# Refining a minibinder against a RidA family protein

Our target is a RidA family protein from Eubacteriales. The site is a stretch of helices and adjoining loops, where charged side chains sit among hydrophobic ones.

Target sequence: MKHTYYKSTTSSSPLSAAVKAGETLYLSGQLGISPETGKIVSHDAGEQTVQVLKNMEDVLTQAGYSFEDVVKTMIFVADRGDMPAVNNAYSSVWGEDKPARSAVQVVFPNPAVKVEIEAIAVKQTAD

Our starting point is a 78-residue minibinder that faces this surface with its strands and loops.

Starting sequence: SNVRVRDYRYDDNTDIRVSWSRLGDDDDDDDDGDYRVVIRFYPPDGVFAVRFFVRGFNDDRMEELLREALRRYRRHRQ

Modelled complex:
């Protein structure tokens, strides 16, 4: 069984935007980059988070998945003081059943980046 | 079932994304199955989502759900 590799439209780094292996989709971390301009959308972590989420959804839907299939996320932030703003945008994406999560403070290679989110999705079967 | 999407705009700063998928194991059914529909509003500093479970999904049903989601979003913004 072969994996499916989804190309990134926002990064020139040596990565796929996502890789599908069986029912599981592994998403590369997304940044708050506008697909129209190629630039970080704002200095504000909350606004970057909204763009991160839009970029994640673009990759998910290209692969036939939705946020409802996401079972795990990892959030990287430049400044822990930004977590309330990140959480405000992030938490509204899901209903009561939210994915498993880790969140950590890091130093990003690009100092304009305030937040990055990666995810793992598994196709949800009907109940 | 694969997720389908359609994009709209609420205003210059707020995108809307409608996403839907057919529920159940029969993934070659037509428009009369059960669907999960999520309508997300993306204002610059947040996300607002409205979720529907419906039997049957087509362009007419999408317009009905979008109108209801718009009513809820406007109320949320007040």
């Amino acid at each position: 069984m072969k994996h499916t590799y989804y190309k990134s439209t926002t990064s020139s780094s040596p990565l796929s935007a996502a890789v599908k292996a069986g029912e599981t989709l592994y998403l590369s971390g997304q940044l708050g980059i506008s697909p129209e301009t190629g630039k970080i959308v704002s200095h504000d972590a909350g606004e970057q988070t909204v763009q991160v989420l839009k970029n994640m959804e673009d990759v998910l839907t290209q692969a036939g998945y939705s946020f409802e299939d996401v079972v795990k996320t990892m959030i990287f932030v430049a400044d822990r003081g930004d977590m309330p703003a990140v959480n405000n945008a992030y938490s509204s994406v899901w209903g009561e059943d939210k994915p498993a999560r880790s969140a950590v403070q890091v130093v990003f290679p690009n100092p304009a980046v305030k937040v990055e989110i990666e995810a793992i999705a598994v196709k949800q079967t009907a109940d | 079932s694969n997720v389908r999407v359609r994009d709209y705009r609420y205003d210059d700063n707020t995108d809307i994304r409608v996403s839907w998928s057919r529920l159940g194991d029969d993934d070659d059914d037509d428009d009369d199955g059960d669907y999960r529909v999520v309508i997300r509003f993306y204002p610059p500093d947040g996300v607002f989502a409205v979720r529907f479970f419906v039997r049957g999904f087509n362009d007419d049903r999408m317009e009905e759900l979008l109108r209801e989601a718009l009513r809820r979003y406007r109320r949320h913004r007040q």

Every structure and binding outcome we discuss is computed rather than measured. We compare each variant with the parent sequence, meaning the best design up to that point.

## 1. Val47→Thr

We begin with Val47→Thr, which is predicted to diminish binding sharply. In the parent, this loop valine rests against target Ser92 and Val93, and its backbone hydrogen-bonds to Ser92. The variant cannot be placed reliably on the target. Threonine has nearly the same shape, so the likely trouble is a hydroxyl where a methyl belongs. We keep valine.

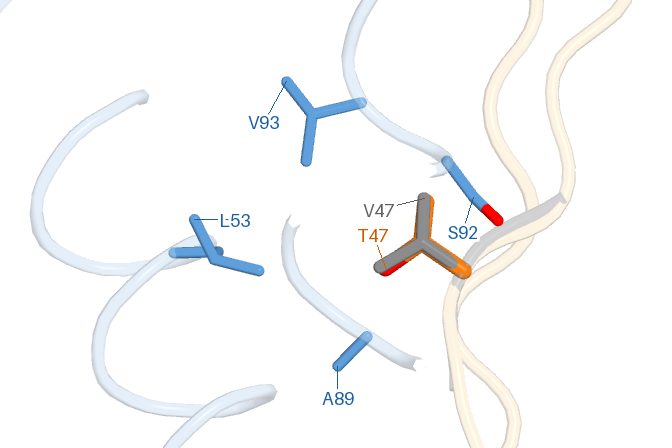
Val47→Thr overlaid on the parent's pose, with the old side chain gray, the new one orange, and target Leu53, Ala89, Ser92 and Val93 blue. Throughout, dashed lines are the polar contacts of just the one model drawn; the description keeps to bonds found in a majority of the models.

## 2. Pro43→Ala

Pro43→Ala leaves predicted affinity about the same. Either loop residue only grazes target Val50. Nearby, binder Tyr42 gains packing against target Leu53, and binder Val47 trades packing on target Ser92 for Val50. These shifts bring no net benefit, so proline stays.

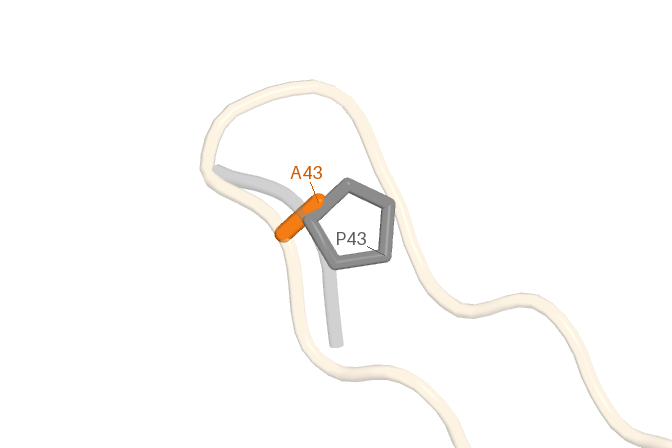
Pro43→Ala, with no target residue near enough to show.

## 3. Val3→Leu

Val3→Leu gives a poorer predicted binder. The loop valine lies against target Gly64, Tyr65 and Ser66, with a backbone-to-backbone hydrogen bond to Gly64. Leucine keeps the packing and reaches target Thr61, but that bond goes, as does the one from binder Ser1 to target Lys123. Perhaps the longer side chain displaces the binder's N-terminus. We retain valine.

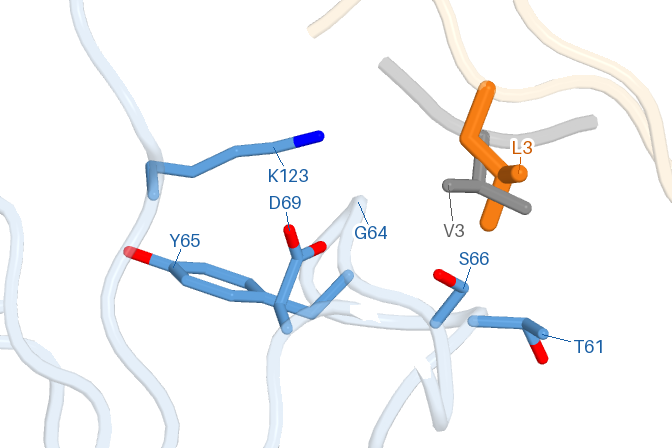
Val3→Leu beside target Thr61, Gly64, Tyr65, Ser66 and Lys123.

## 4. Arg17→Val + Arg40→Lys

The pair Arg17→Val + Arg40→Lys is strongly disfavored by the calculation. Binder Arg17, on strand 2, forms salt bridges with target Glu57 and Asp58. Binder Arg40, on strand 3, pairs with target Glu57 and Glu68, touches Phe67 and hydrogen-bonds to the Val93 backbone. The variant has no dependable bound arrangement. Disrupting this charged network is a plausible cause, though we cannot separate the substitutions. Both arginines stay.

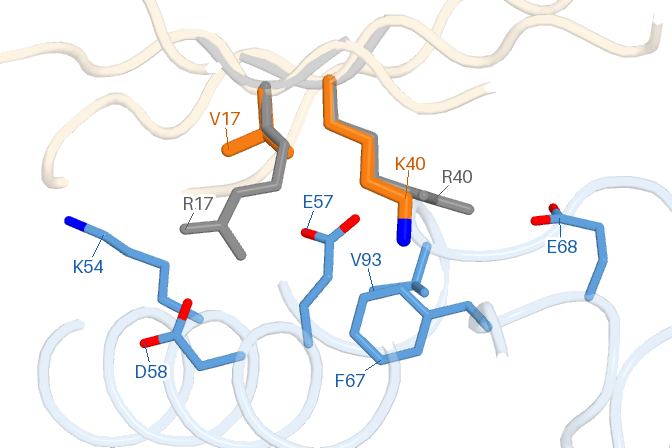
Arg17→Val + Arg40→Lys overlaid on the parent's pose, near target Glu57, Asp58, Phe67, Glu68 and Val93.

## 5. Ala49→Arg

With Ala49→Arg, predicted affinity increases. Alanine on strand 4 hardly reaches target Ser92. Arginine forms a salt bridge with target Glu68, hydrogen-bonds to the Val93 backbone and lies against Trp94. Its reach and charge apparently outweigh the lost hydrogen bonds, from binder Val47 to target Ser92 and from binder Arg51 to the backbone of target Val93 and Trp94. This becomes the parent sequence.

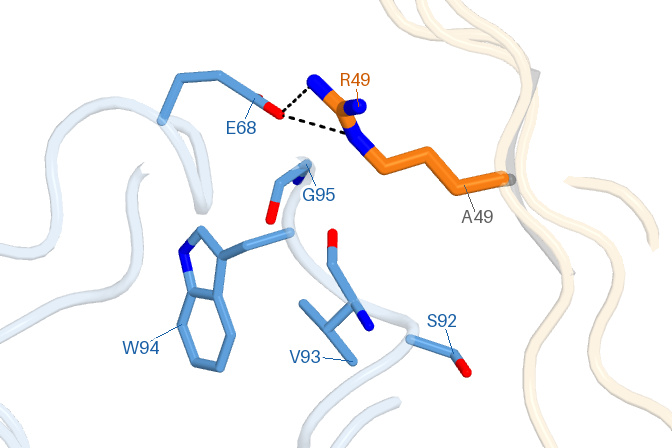
Ala49→Arg with target Glu68, Ser92, Val93 and Trp94.

## 6. Gly46→Glu

Gly46→Glu makes little difference to predicted binding. The loop glycine skims target Val50 and Ala89, while glutamate skims Val50 and Asn88. Binder Val47 recovers its backbone hydrogen bond to target Ser92, without a clear advantage. The parent is unchanged.

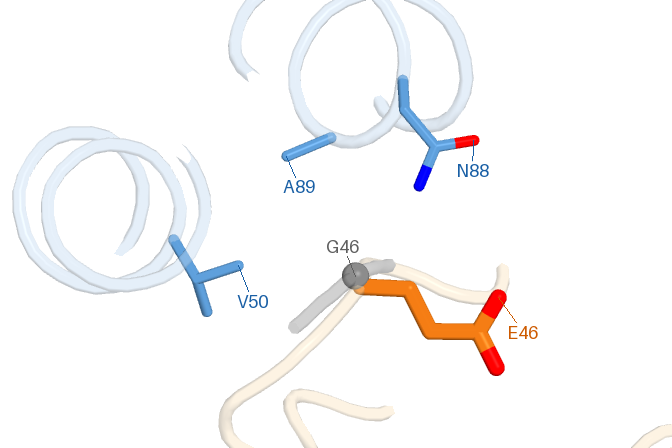
Gly46→Glu near target Val50, Asn88 and Ala89.

## 7. Val3→Ile + Arg36→Trp

Val3→Ile + Arg36→Trp is a much poorer predicted binder. In the parent, Val3 fits against the target loop from Gly64 to Ser66, and binder Arg36, on strand 3, leans on target Glu68. The variant's placement is too uncertain to read contacts. Added bulk at either position might be responsible, and we keep neither substitution.

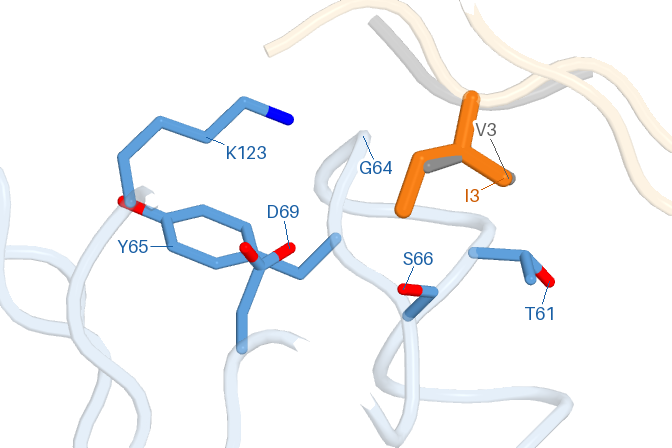
Val3→Ile overlaid on the parent's pose, beside target Thr61, Gly64, Tyr65 and Ser66.

## 8. Ser19→Val + Asp45→Asn

Together, Ser19→Val + Asp45→Asn are predicted to boost binding. On strand 2, serine scarcely meets target Glu57, whereas valine settles against target Thr61. The loop aspartate only brushes target Val50 and Asn88, whereas asparagine makes a backbone hydrogen bond to Asn88.

Binder Val47 also gains target Ala89. Meanwhile, binder Val3 loses its bond to target Gly64 and its packing on Ser66, and binder Arg17 loses packing on target Glu57. Either substitution could supply the benefit, and both enter the parent sequence.

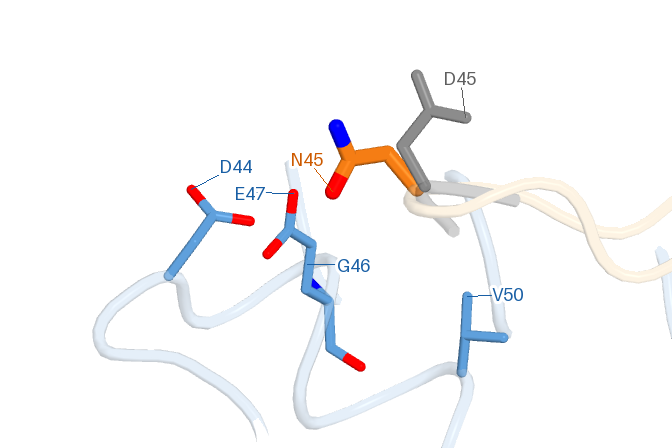
Asp45→Asn near target Asp44, Gly46, Glu47 and Val50.

## 9. Arg17→Gln + Pro43→Ile

Predicted affinity decreases steeply with Arg17→Gln + Pro43→Ile. Binder Arg17 pairs with target Glu57 and Asp58, lies along Lys54 and bonds to its backbone, while binder Pro43 is marginal to the interface. No trustworthy pose emerges for the variant. We may suspect the lost charge, but replacing proline with a branched residue could also disturb the loop. The parent stands.

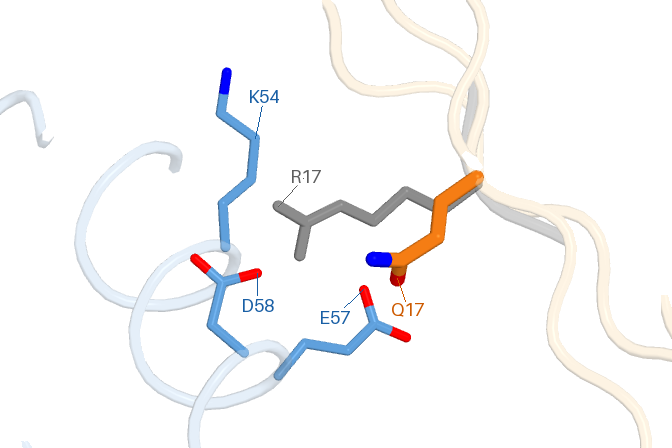
Arg17→Gln overlaid on the parent's pose, with target Lys54, Glu57 and Asp58.

## 10. Val3→Met + Val38→Asn

The calculation heavily disfavors Val3→Met + Val38→Asn. Methionine keeps valine's packing on target Thr61, Gly64 and Tyr65 and adds Ser66. Position 38, on strand 3, hardly touches target Glu68 either way. Elsewhere, binder Arg17 shifts its packing from target Lys54 to Glu57, binder Val47 loses target Ala89, and binder Arg49 loses its bond to target Val93. Asparagine may suit a strand poorly, but neither substitution is isolated. We discard both.

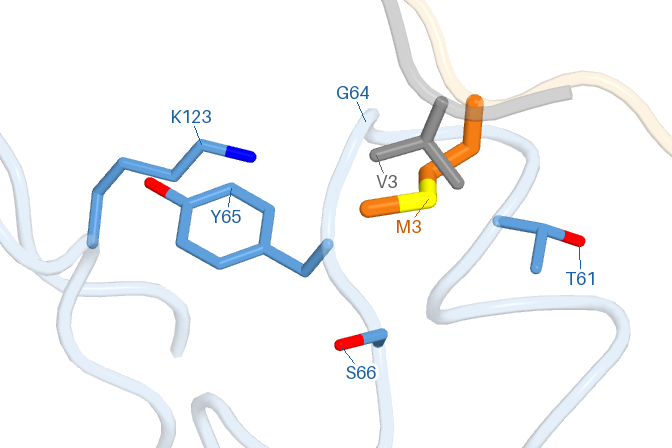
Val3→Met against target Thr61, Gly64, Tyr65 and Ser66.

## 11. Asn13→Leu

Asn13→Leu is predicted to diminish binding. Neither loop residue contacts the target consistently, so the effect seems indirect. Binder Asp15 exchanges its salt bridge with target Lys54 for simple packing, while binder Thr14 gains a hydrogen bond to that lysine. Binder Val3 also loses target Gly64 and Tyr65. Asparagine stays.

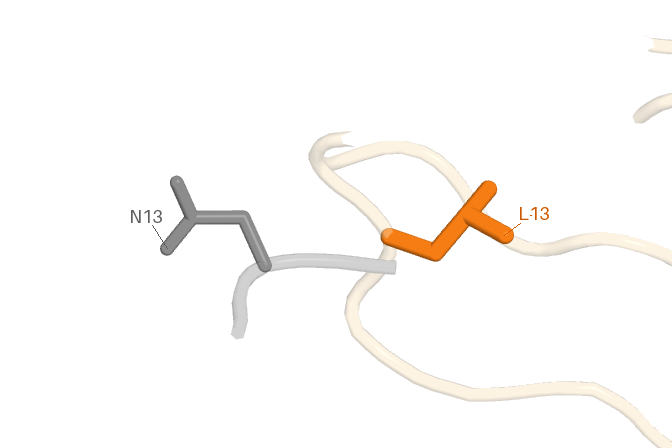
Asn13→Leu, with no target residue within drawing range.

## 12. Arg36→Asp + Tyr42→Phe

Arg36→Asp + Tyr42→Phe is a comparable predicted binder. Aspartate gives up arginine's contact with target Glu68. On the same strand, phenylalanine loses tyrosine's hydrogen bond to target Glu57 but still covers Val50 and Lys54, and binder Pro44 picks up target Glu47. Both lost contacts look dispensable, at least in this combination. We keep the parent.

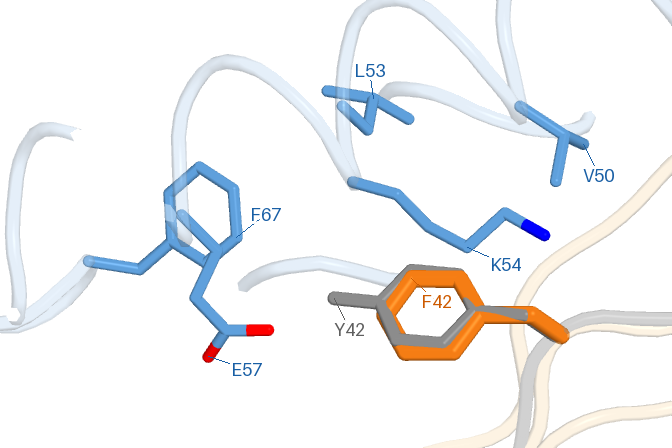
Tyr42→Phe with target Val50, Leu53, Lys54, Glu57 and Phe67.

## 13. Val5→Arg

Val5→Arg is favored by the calculation. Valine on strand 1 simply rests on target Thr61. Arginine preserves that packing, hydrogen-bonds to the threonine and forms a salt bridge with target Asp58. Binder Val3 also regains target Ser66. Arginine's hydrocarbon stem probably does valine's job while its charged tip adds polar partners. We carry it into the parent sequence.

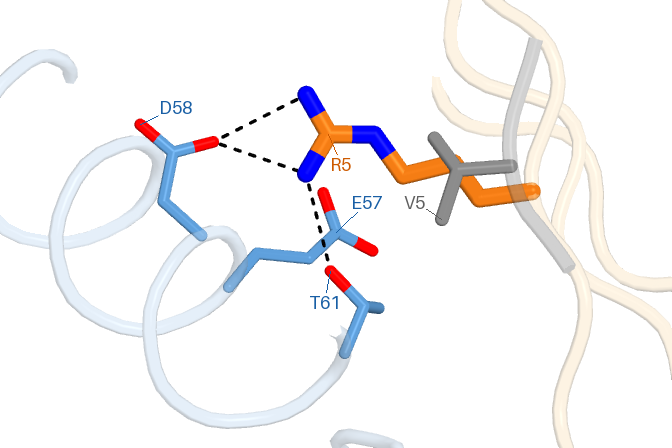
Val5→Arg beside target Glu57, Asp58 and Thr61.

## 14. Arg40→Phe

With Arg40→Phe, predicted affinity holds roughly steady. The salt bridges to target Glu57 and Glu68 disappear, along with the bond to the Val93 backbone. Instead, the ring nestles against target Glu57, Phe67 and Val93. Binder Asp15 and Arg49 add packing on target Lys54 and Val93, respectively. Packing apparently compensates for charge here, but without a gain we retain arginine.

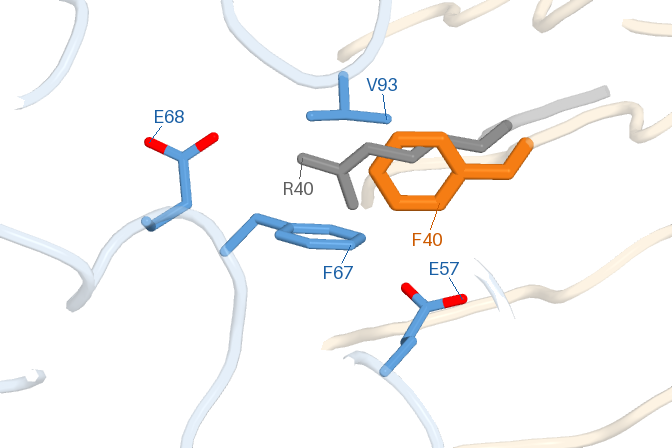
Arg40→Phe among target Glu57, Phe67, Glu68 and Val93.

## 15. Asp59→Pro

The calculation is indifferent to Asp59→Pro. This position in the binder's helix has no lasting target contact before or after. Proline often disrupts helices, yet it seems tolerated here. The parent remains as it is.

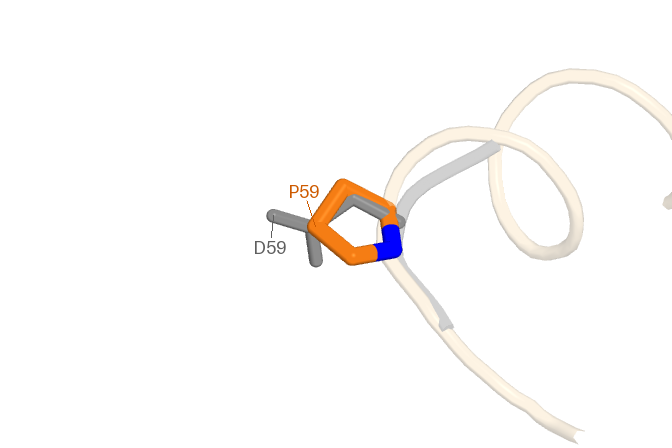
Asp59→Pro, with no target residue close enough to appear.

## 16. Gly24→Pro

Gly24→Pro has essentially no effect on predicted binding. The loop glycine brushes target Ala126, and proline makes no persistent contact. Any stiffening of the loop brings no evident reward, so we keep glycine.

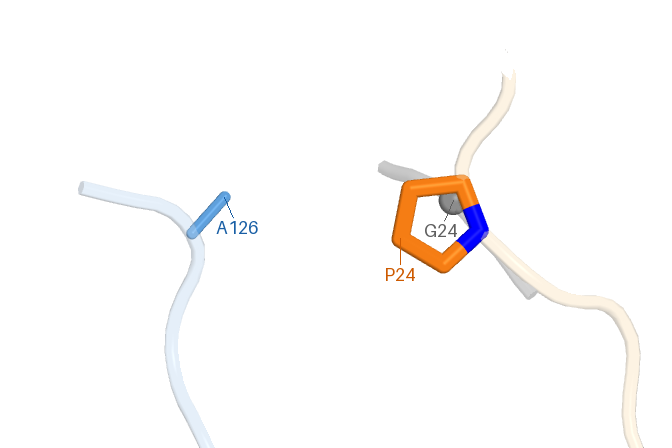
Gly24→Pro with target Ala126.

## 17. Arg36→Lys

Predicted affinity is about level after Arg36→Lys. Lysine lies against target Glu68 just as arginine does, consistent with an undemanding position. We leave the parent alone.

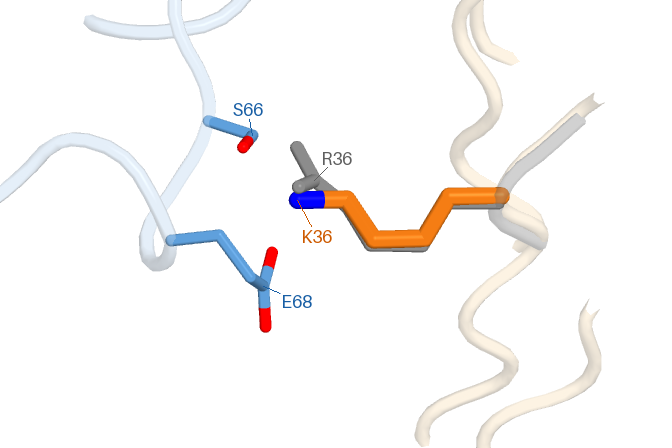
Arg36→Lys near target Ser66 and Glu68.

## 18. Asp25→Trp

Asp25→Trp is neither favored nor disfavored by the calculation. Both loop residues make only glancing contact with target Ala126, so the large ring seems to find nowhere to bury itself. Aspartate stays.

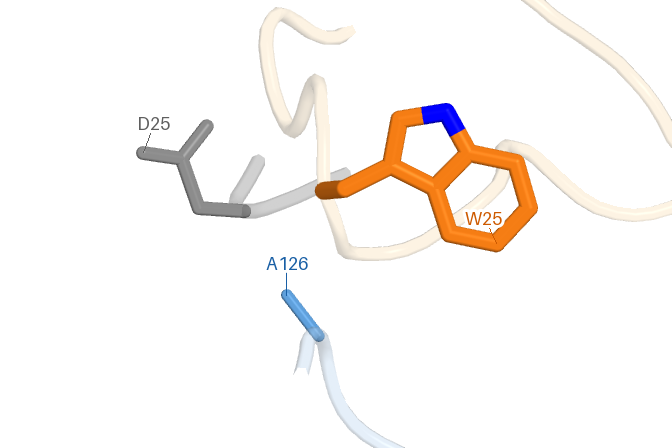
Asp25→Trp near target Ala126, with the parent overlaid on the variant's pose.

## 19. Asn45→His

Asn45→His yields a similar predicted binder. Asparagine's backbone hydrogen bond to target Asn88 gives way to a histidine hydrogen bond with target Asp44 and packing on target Gly46 and Glu47. This looks like an even trade, and we keep asparagine.

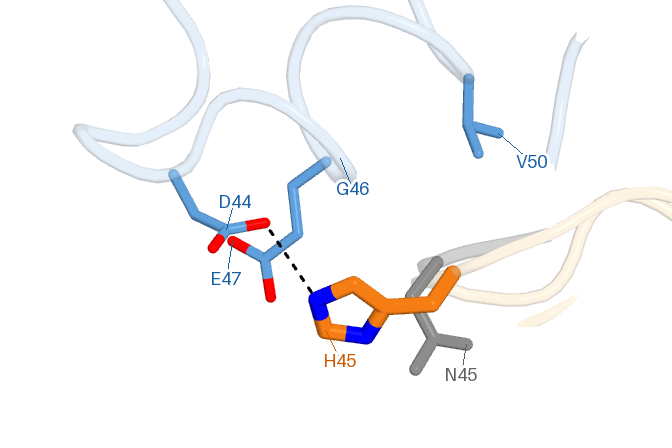
Asn45→His beside target Asp44, Gly46, Glu47 and Val50.

## The resulting design

Our best design carries Val5→Arg + Ser19→Val + Asp45→Asn + Ala49→Arg. It is a far better predicted binder than the start, with a confidently modelled interface.

Final sequence: SNVRRRDYRYDDNTDIRVVWSRLGDDDDDDDDGDYRVVIRFYPPNGVFRVRFFVRGFNDDRMEELLREALRRYRRHRQ

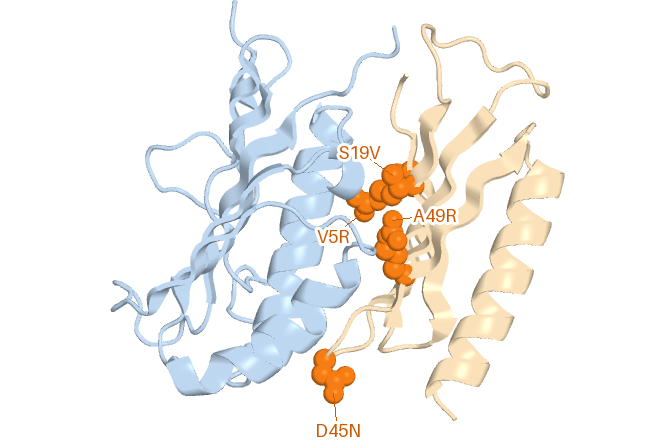
The final complex, with the target pale blue, the binder pale orange and the side chains that differ from the start as orange spheres.

So what does this target want? The predictions favor long, positive side chains reaching from the binder's strands to target Glu57, Asp58 and Glu68. Arginines at binder positions 5 and 49 give the clearest evidence, each combining a salt bridge, hydrogen bonding and packing. Binder Arg17 looks important too, although it is only ever replaced alongside another residue. Binder Asp15 supplies the opposite charge for target Lys54.

Around these charges, the predictions favor compact hydrophobic residues: valine at binder position 3 against the target's Gly64 loop, and valine at 47 against target Ala89, Ser92 and Val93. Other binder positions allow more choice. Position 40 accepts arginine or phenylalanine, 42 appears content with tyrosine or phenylalanine, and 45 takes asparagine or histidine. Valine at 19 is supported only jointly with the substitution at 45.

The predictions argue against a polar substitute at binder position 47, a larger side chain at 3 and, more tentatively, removing the charge at 17. Substitutions with little or no target contact mostly change nothing, but position 13 cautions us that even these can unsettle contacts elsewhere.